Interviewer: What surface does this nanobody cover?

Designer: It lies across several strands and neighbouring helices of a ParE-like toxin domain protein from Campylobacterales. The structures and binding effects are all computed, not measured, and may be mistaken.

Interviewer: The target sequence is MIFKEEFHPKIKSDLKQIDKGVVEKIKILHLNNILQDPCRYEPLKGSLSNLYSYHFRENKVEYRIAYEVKEETVIFYYMIGKRENLYKNIETRI

The starting nanobody is QVQLQESGGGLVQAGGSLRLSCAASGRTFSDLLMGWFRQAPGKEREFVAAITSGGRFTYDADSVKGRFAISRDNAKNTVYLQMNSLKPEDTAVYYCAAGYTSFFPDDESYYVYWGQGTQVTVSS

Folding the sequences together gives this model.
């Protein structure tokens, strides 16, 4: 099963807040983990329950990648950032 | 193998509008990020706009935001760039390009296929 990946435009600014070494690991490792089984990870709560949250830790920092899976064929990425920032900002991007 | 062919360039007065088209050949158009870049004489090639394979997200350079709109018609294997409120500084060769990821949509190194370009000249 092959998924198309589409990234919210504000992810550019999200990545600027993240160390370049961690950004590279997001690209080559963490996005690939999502692609292999995108529905495996934890749904967000409440009105955001159609979104998933992929969790990882790099350099003792907790990160989240928030995304949605549509029609078994497309993954829409909405946010990449530190755990504490996820719930503050994501609703403006949906 | 994907081949890209731009069309719709030409001479236009400042304040005018122009629509560029980019026709793609190949079976994978609907899987591709599509973008437009431009290069003015003596300058490095710069990002203009991009659109995701499903069309959900678009990306614009600050210099064209609000004036240019990218769109696509996957049934026709075609991407468009609607250029409004044109300025002399928009004069450039415009290139259609395609890649596989919108992770860095303004980084030309992530675009694998390129068209030959179409000239846009904006007179004052």
């Amino acid at each position: 099963m092959i998924f198309k990946e589409e990234f919210h435009p504000k992810i550019k600014s999200d990545l600027k807040q993240i160390d370049k070494g961690v950004v590279e690991k997001i690209k080559i490792l963490h996005l690939n983990n999502i692609l292999q089984d995108p529905c495996r990870y934890e749904p967000l709560k409440g009105s955001l329950s159609n979104l998933y949250s992929y969790h990882f830790r790099e350099n003792k920092v907790e990160y989240r990648i928030a995304y949605e899976v549509k029609e078994e064929t497309v993954i829409f990425y909405y946010m990449i950032g530190k755990r504490e920032n996820l719930y503050k900002n994501i609703e403006t991007r949906i | 193998q994907v081949q890209l062919q731009e069309s719709g360039g030409g001479l236009v007065q400042a304040g005018g509008s122009l629509r560029l088209s980019c026709a793609a050949s190949g079976r994978t158009f609907s899987d591709l990020l599509m973008g437009w870049f431009r290069q003015a004489p003596g300058k490095e090639r710069e990002f203009v706009a991009a659109i995701t394979s499903g069309g959900r997200f678009t990306y614009d350079a600050d210099s064209v935001k609000g004036r240019f709109a990218i769109s696509r018609d996957n049934a026709k294997n075609t991407v468009y760039l609607q250029m409004n409120s044109l300025k002399p500084e928009d004069t450039a060769v415009y290139y259609c390009a395609a890649g596989y990821t919108s992770f860095f949509p303004d980084d030309e190194s992530y675009y694998v296929y390129w068209g030959q370009g179409t000239q846009v000249t904006v007179s004052s």

Numbering runs sequentially along each chain, without an antibody scheme. Each step makes one replacement in the binder and is compared with the baseline, the best design so far.

Ser102 in the binder's CDR3 hydrogen-bonds to the backbone of target Phe7. What does Ser102→Val do to the strength of the complex?

Designer: It is predicted to weaken it greatly, and no reliable binding pose emerges. Valine lacks the hydroxyl and branches right beside the backbone, so lost bonding or crowding could be responsible. Ser102 stays.

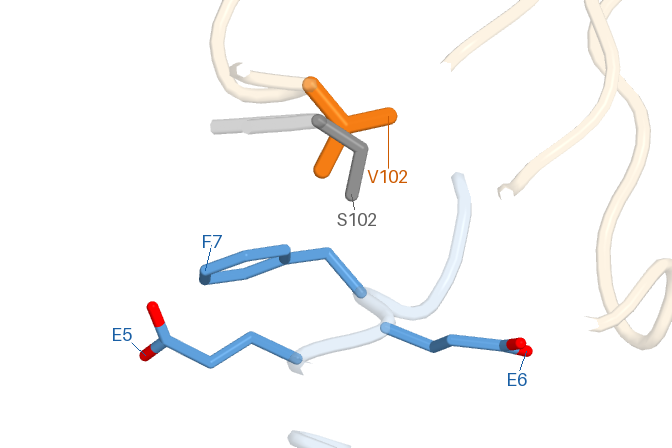
Ser102→Val beside target Glu5, Glu6 and Phe7, with the old side chain gray, the new one orange and target residues blue. These views use one predicted model apiece and draw its polar contacts as dashes; the text counts only contacts that most of the models share.

Interviewer: Thr52 in CDR2 rests against target Glu6 and hydrogen-bonds to it. True or false: Thr52→Gly would boost affinity.

Designer: True, predicted affinity goes up, and this becomes the baseline. Glycine hardly reaches Glu6, but the backbone of binder Phe57 now bonds to that glutamate, and binder Tyr59 settles against target Phe7. Removing the side chain probably lets the loop sit better, although binder Ser30 loses a bond to target Lys4.

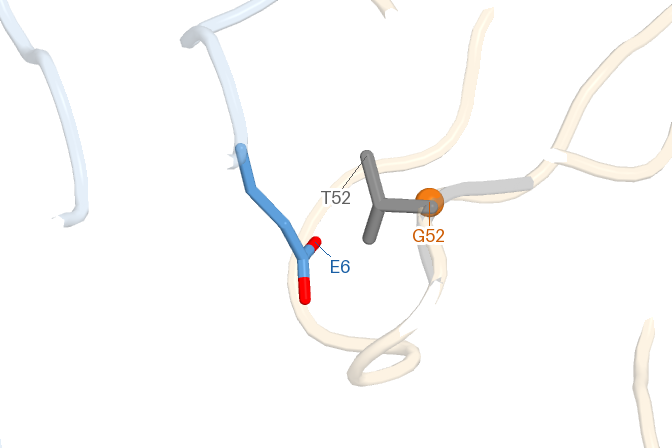
Thr52→Gly beside target Glu6.

Interviewer: Next door, Ser53 only grazes target Lys4, Glu5 and Glu6. Is the Ser53→Trp variant a stronger binder?

Designer: No, it is expected to bind about as well, so the baseline holds. Tryptophan lies against target Lys4 and Val74 and bonds to the Glu5 backbone, while binder Phe103 loses touch with target Ile26. The gains and costs of so large a ring may cancel.

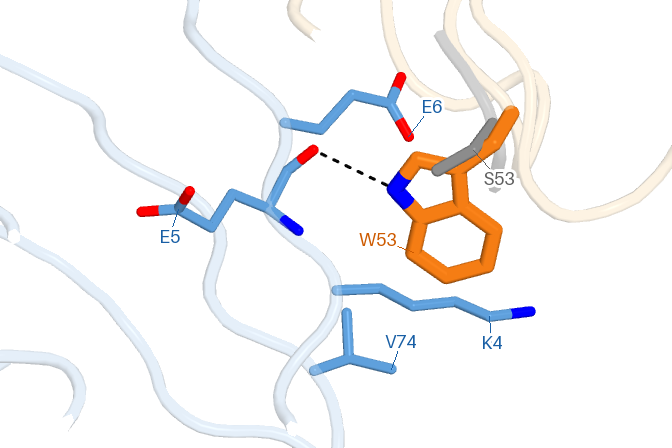
Ser53→Trp with target Lys4, Glu5, Glu6 and Val74.

Interviewer: Gly54 bonds to target Glu6 through its backbone. Briefly: Gly54→Ser and binding?

Designer: It improves predicted binding and joins Gly52 in the baseline. Serine keeps the backbone bond, adds a side-chain bond to Glu6 and touches target Phe76. Binder Ser53 also bonds to Glu6 now, while the backbones of binder Arg56 and Phe57 let go. A small hydroxyl seems well placed to serve that carboxylate.

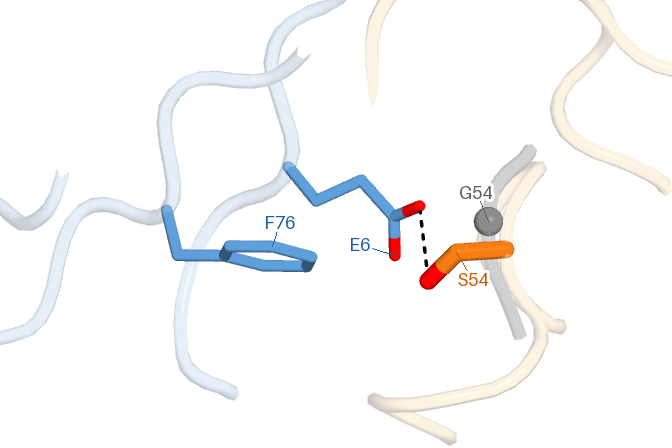
Gly54→Ser with target Glu6 and Phe76.

Interviewer: Ser30 in CDR1 now just brushes target Lys4. Is the Ser30→Arg variant predicted to be the better binder here?

Designer: No, it is predicted to be comparable and is not kept. Arginine scarcely meets Lys4 either, so its charge probably stays too far out to matter.

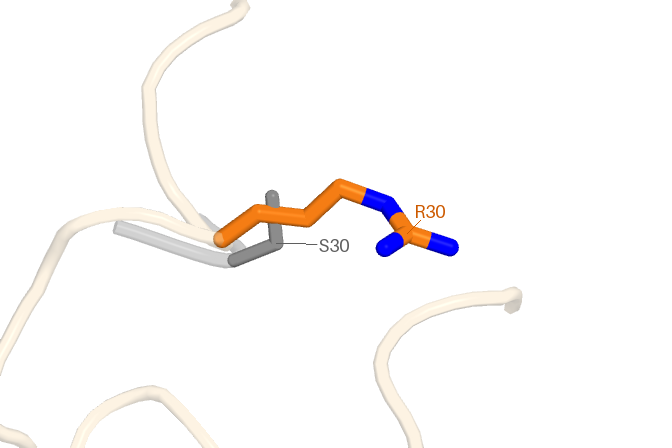
Ser30→Arg, with no target residue near enough to draw.

Interviewer: Ser54 holds target Glu6 by backbone and side chain, and touches Phe76. How does Ser54→Lys affect the strength of the complex?

Designer: It weakens it in the model, so serine stays. Lysine keeps the backbone bond and lies along target Val74 and Phe76, but forms no salt bridge with Glu6. The side-chain bonds from binder positions 53 and 54 both go. An opposite charge apparently cannot stand in for a short, well-aimed donor.

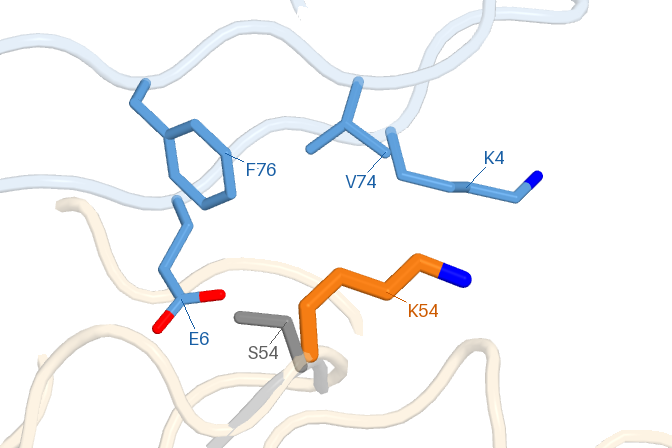
Ser54→Lys with target Lys4, Glu6, Val74 and Phe76.

Interviewer: Tyr59 in CDR2 bonds to the backbone of target Phe7 and leans on Pro9. True or false: Tyr59→Leu would raise affinity.

Designer: False; computed affinity falls sharply, and the baseline stands. Leucine still meets Pro9 but cannot make the backbone bond, and binder Tyr110 loses its bond to target Lys27. Giving up both ring and hydroxyl probably loosens the wider fit.

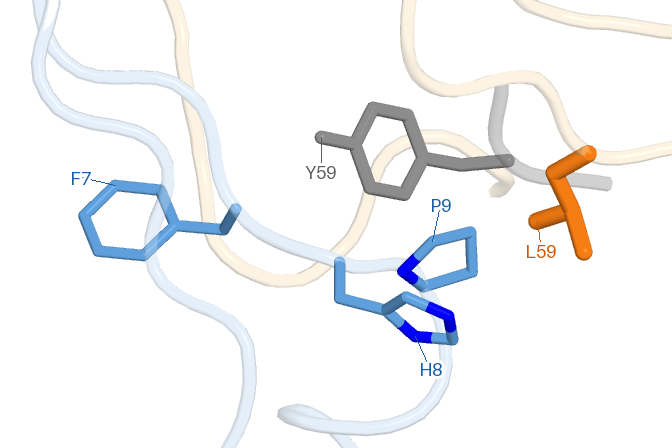
Tyr59→Leu with target Phe7, His8 and Pro9.

Interviewer: Thr101 in CDR3 makes only glancing contact with target Phe7. Does Thr101→Val give a stronger binder?

Designer: No, a weaker one by prediction, so threonine stays. Valine fits against target Glu5 and Phe7, but binder Ser102 loses its bond to the Phe7 backbone and Tyr110 its bond to target Lys27. The extra nonpolar contact seems to pull the loop out of position.

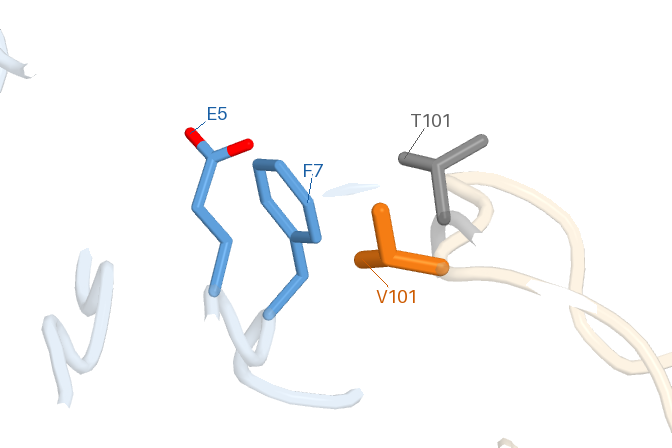
Thr101→Val with target Glu5 and Phe7.

Interviewer: Ser102 still bonds to the target's Phe7 backbone. In brief, Ser102→Thr and binding?

Designer: It badly impairs predicted binding and is dropped. Threonine keeps that bond and adds a backbone-to-backbone one with target Glu5, yet binder Phe103 leaves target Val23 and Tyr110 releases Lys27. Valine and threonine share a branch beside the backbone, which suggests that a hydroxyl is not enough and space is tight.

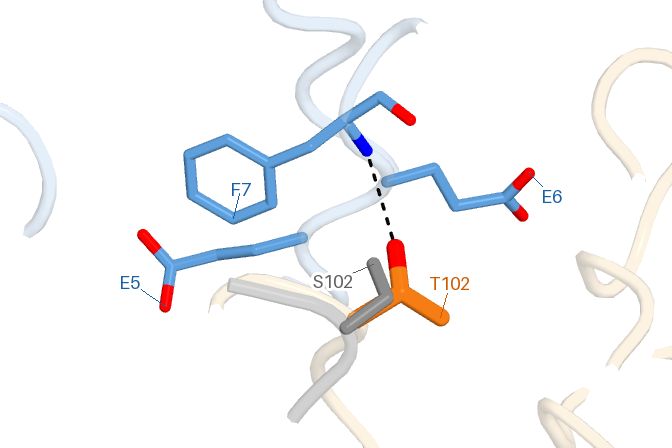
Ser102→Thr with target Glu5, Glu6 and Phe7.

Interviewer: In this baseline, Ser53 bonds to target Glu6 through both backbone and side chain. Is Ser53→Phe predicted to be the better binder?

Designer: Yes, it is predicted better, and the baseline now carries Gly52, Phe53 and Ser54. The ring covers target Lys4, Glu5, Glu6 and Val74, the backbone bond survives, and binder Phe57 regains its own bond to Glu6. That coverage probably outweighs the lost hydroxyl. Tryptophan may have been too bulky, though it was tried before Ser54 arrived.

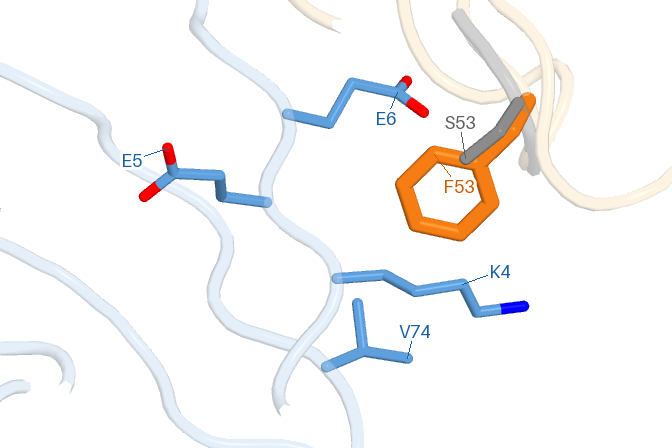
Ser53→Phe with target Lys4, Glu5, Glu6 and Val74.

Interviewer: Ser54 keeps its bonds to target Glu6 and its contact with Phe76. What does Ser54→Leu do to the complex?

Designer: It weakens it severely in the prediction, so Ser54 remains. Leucine reaches target Val74 and Phe76 but makes neither bond to Glu6. As with lysine, a longer side chain's nonpolar contact appears to be poor payment for disturbing the bonds around that glutamate.

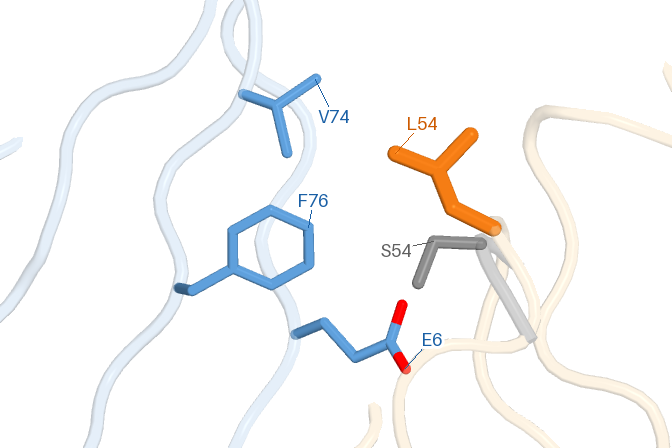
Ser54→Leu with target Glu6, Val74 and Phe76.

Interviewer: Gly52 hardly meets target Glu6. True or false: Gly52→Asn would boost affinity.

Designer: False; expected affinity drops steeply, and the model finds no convincing pose. Glycine stays. Since it also beats threonine, the likely lesson is that a side chain here obstructs the loop, even one capable of hydrogen bonding.

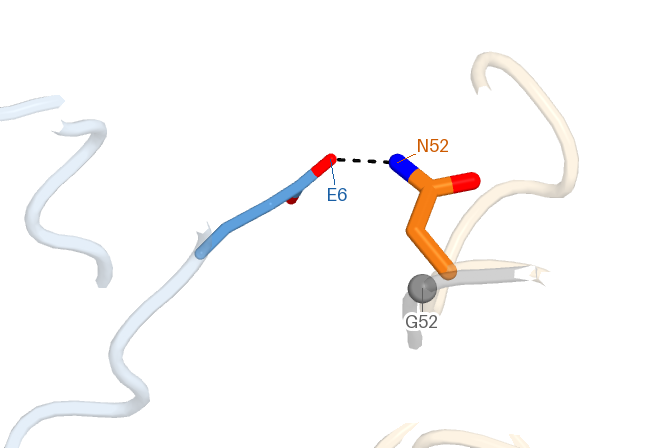
Gly52→Asn beside target Glu6.

Interviewer: Phe103 in CDR3 nestles among target Phe7, Leu15, Ile26, Lys27 and Leu31. Is the Phe103→Gln variant a stronger binder?

Designer: No, it is modelled as far weaker, and the baseline holds. Glutamine retains only Phe7, and binder Tyr110 loses its bond to target Lys27. This mostly hydrophobic pocket between strand and helices probably offers a polar amide little in return for shedding its water.

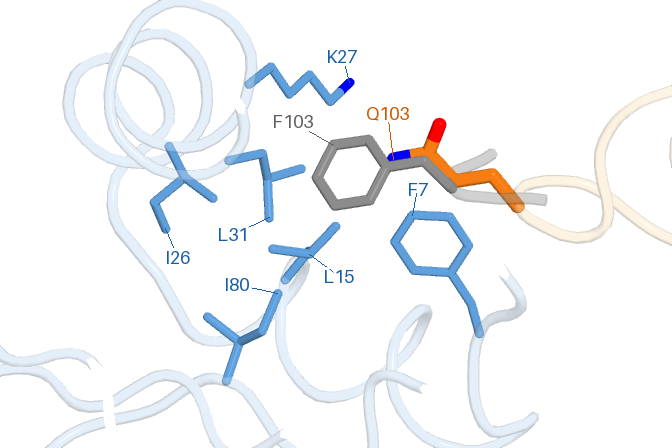
Phe103→Gln with target Phe7, Leu15, Ile26, Lys27, Leu31 and Ile80.

Interviewer: Its neighbour Phe104 skims target Leu15, Val23 and Lys27. Briefly: Phe104→His and binding?

Designer: No real effect is predicted, so it is not carried forward. Histidine only grazes Lys27. This position seems to lie at the rim, where a more polar ring costs little.

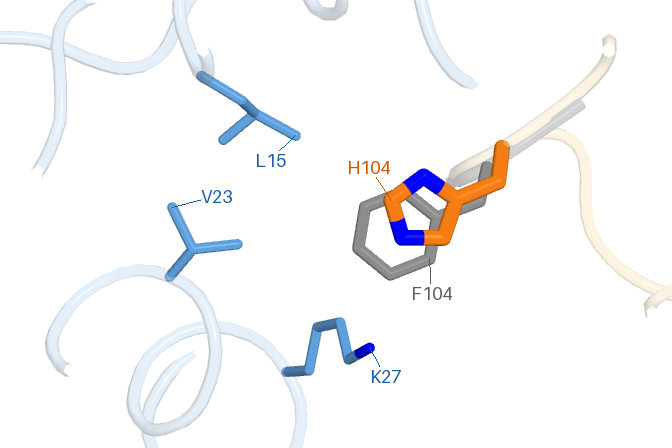
Phe104→His with target Leu15, Val23 and Lys27.

Interviewer: Phe57 in CDR2 contacts target Glu6, Phe7, His8, Pro9, Phe76 and Tyr78, and its backbone bonds to Glu6. Is Phe57→Ile predicted to bind better?

Designer: No, it is predicted much worse, so phenylalanine stays. Isoleucine touches only Glu6, Pro9 and Phe76 and loses the backbone bond. Binder Ser54 also loses its backbone bond to Glu6, and Arg56 its salt bridge with target Glu68. The broad, flat ring probably seats the whole loop.

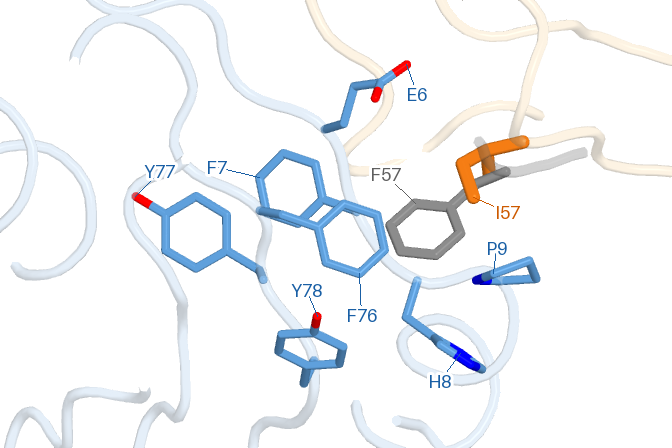
Phe57→Ile with target Glu6, Phe7, His8, Pro9, Phe76 and Tyr78.

Interviewer: Asp31 in CDR1 lies against target Lys4 and forms a salt bridge with it. What does Asp31→Glu do to the strength of the complex?

Designer: Nothing notable in the model, and the baseline is unchanged. The longer glutamate still touches Lys4, without the salt bridge. That pairing may be worth little because water competes for both charges.

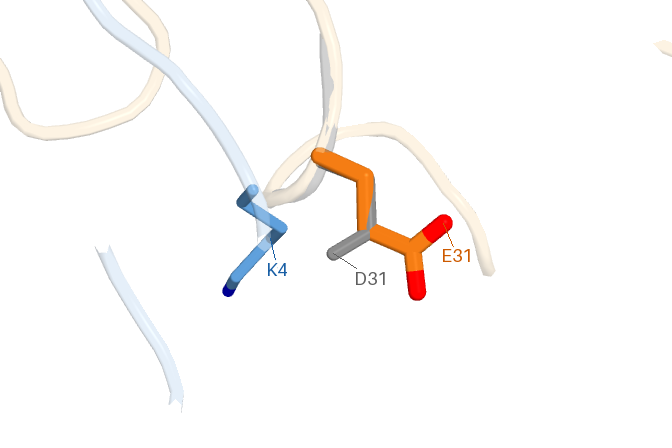
Asp31→Glu beside target Lys4.

Interviewer: Tyr59 currently touches target Phe7 and Pro9 and bonds to the Phe7 backbone. True or false: Tyr59→Phe would increase affinity.

Designer: False; predicted affinity goes down, so tyrosine stays. Phenylalanine keeps Pro9 but loses both the bond and the contact with Phe7. Only the hydroxyl is removed, so this step points to its value. Leucine's larger loss, on an earlier baseline, suggests the ring helps too.

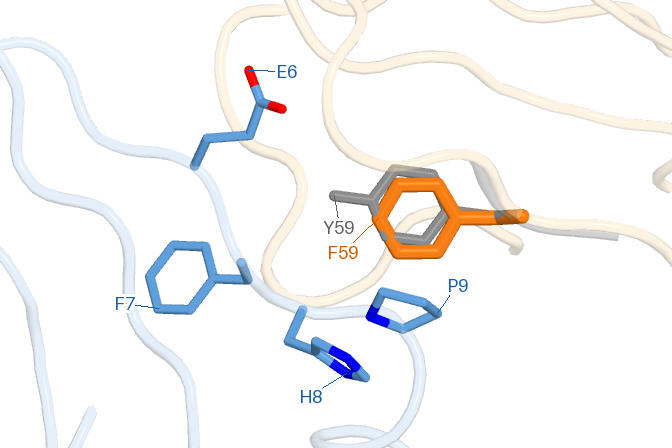
Tyr59→Phe with target Glu6, Phe7, His8 and Pro9.

Interviewer: Asp106 in CDR3 forms a salt bridge with target Lys12. Is Asp106→Asn a stronger binder?

Designer: No, it is expected to bind about equally, and aspartate is retained. Asparagine rests against Lys12 without the charge pairing, so this salt bridge also appears dispensable.

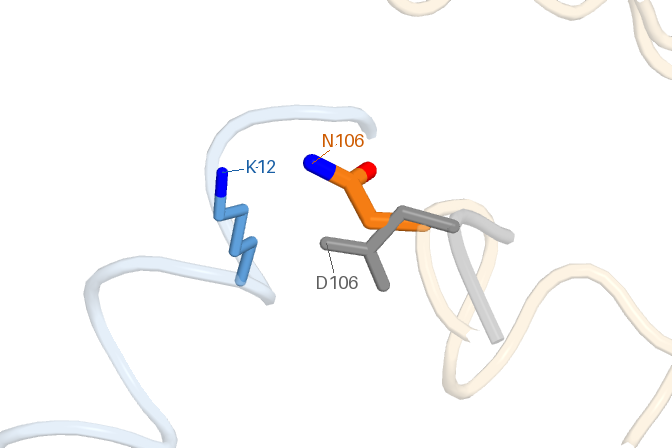
Asp106→Asn beside target Lys12.

Interviewer: Phe103 still sits among target Phe7, Leu15, Ile26, Lys27 and Leu31. Briefly: Phe103→Leu and binding?

Designer: Predicted binding is essentially unchanged, and the baseline stands. Leucine keeps only Phe7 and Leu15, but binder Phe104 moves against target Leu15 and Lys27, perhaps compensating. Set beside glutamine, this suggests the pocket needs a hydrophobic side chain more than an aromatic one.

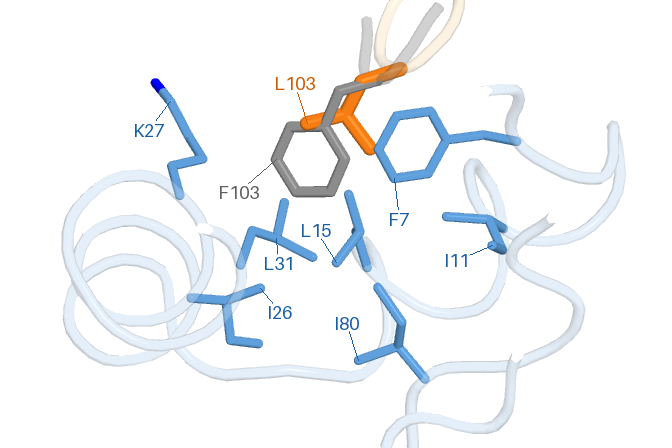
Phe103→Leu with target Phe7, Ile11, Leu15, Ile26, Lys27 and Leu31.

Interviewer: Which design comes out best overall?

Designer: The one carrying Thr52→Gly + Ser53→Phe + Gly54→Ser, all in CDR2. It is predicted to bind far better than the starting nanobody, with a confidently modelled interface.

Its sequence is QVQLQESGGGLVQAGGSLRLSCAASGRTFSDLLMGWFRQAPGKEREFVAAIGFSGRFTYDADSVKGRFAISRDNAKNTVYLQMNSLKPEDTAVYYCAAGYTSFFPDDESYYVYWGQGTQVTVSS

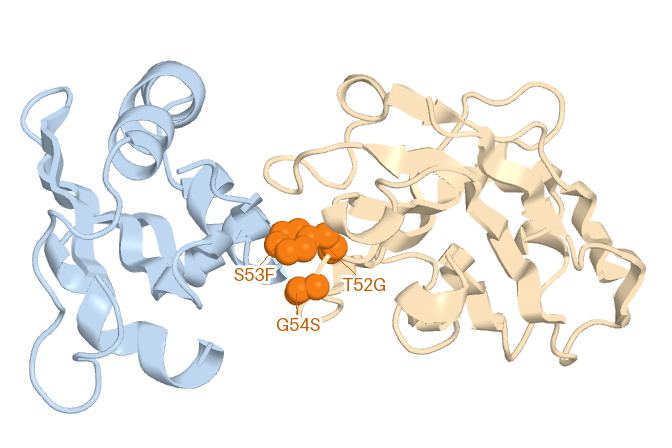
The whole final complex, with the target pale blue, the binder pale orange and the side chains that differ from the start as orange spheres.

Interviewer: So what does this target want from a binder?

Designer: The predictions favor a close fit along the target strand from Lys4 to Phe7. In CDR2, that means glycine at 52 to leave room, phenylalanine at 53 to cover the strand and target Val74, and serine at 54 to bond with target Glu6. Phe57 supplies a flat ring across target Pro9, Phe76 and Tyr78.

The backbone of target Phe7 is best served by two binder hydroxyls, from Tyr59 and Ser102. Binder position 103 needs a hydrophobic side chain, phenylalanine or leucine, for the pocket by target Phe7 and Leu15. Binder positions 30, 31, 104 and 106 tolerate the replacements tried, even when a salt bridge goes.

The predictions argue against side chains at 52, long ones at 54, branching at 102 and a polar residue at 103. They also disfavor losing the ring at 57 or the hydroxyls at 59 and 101. Extra contact is no guarantee of a gain when it disturbs the hydrogen bonds to target Glu6, Phe7 or Lys27.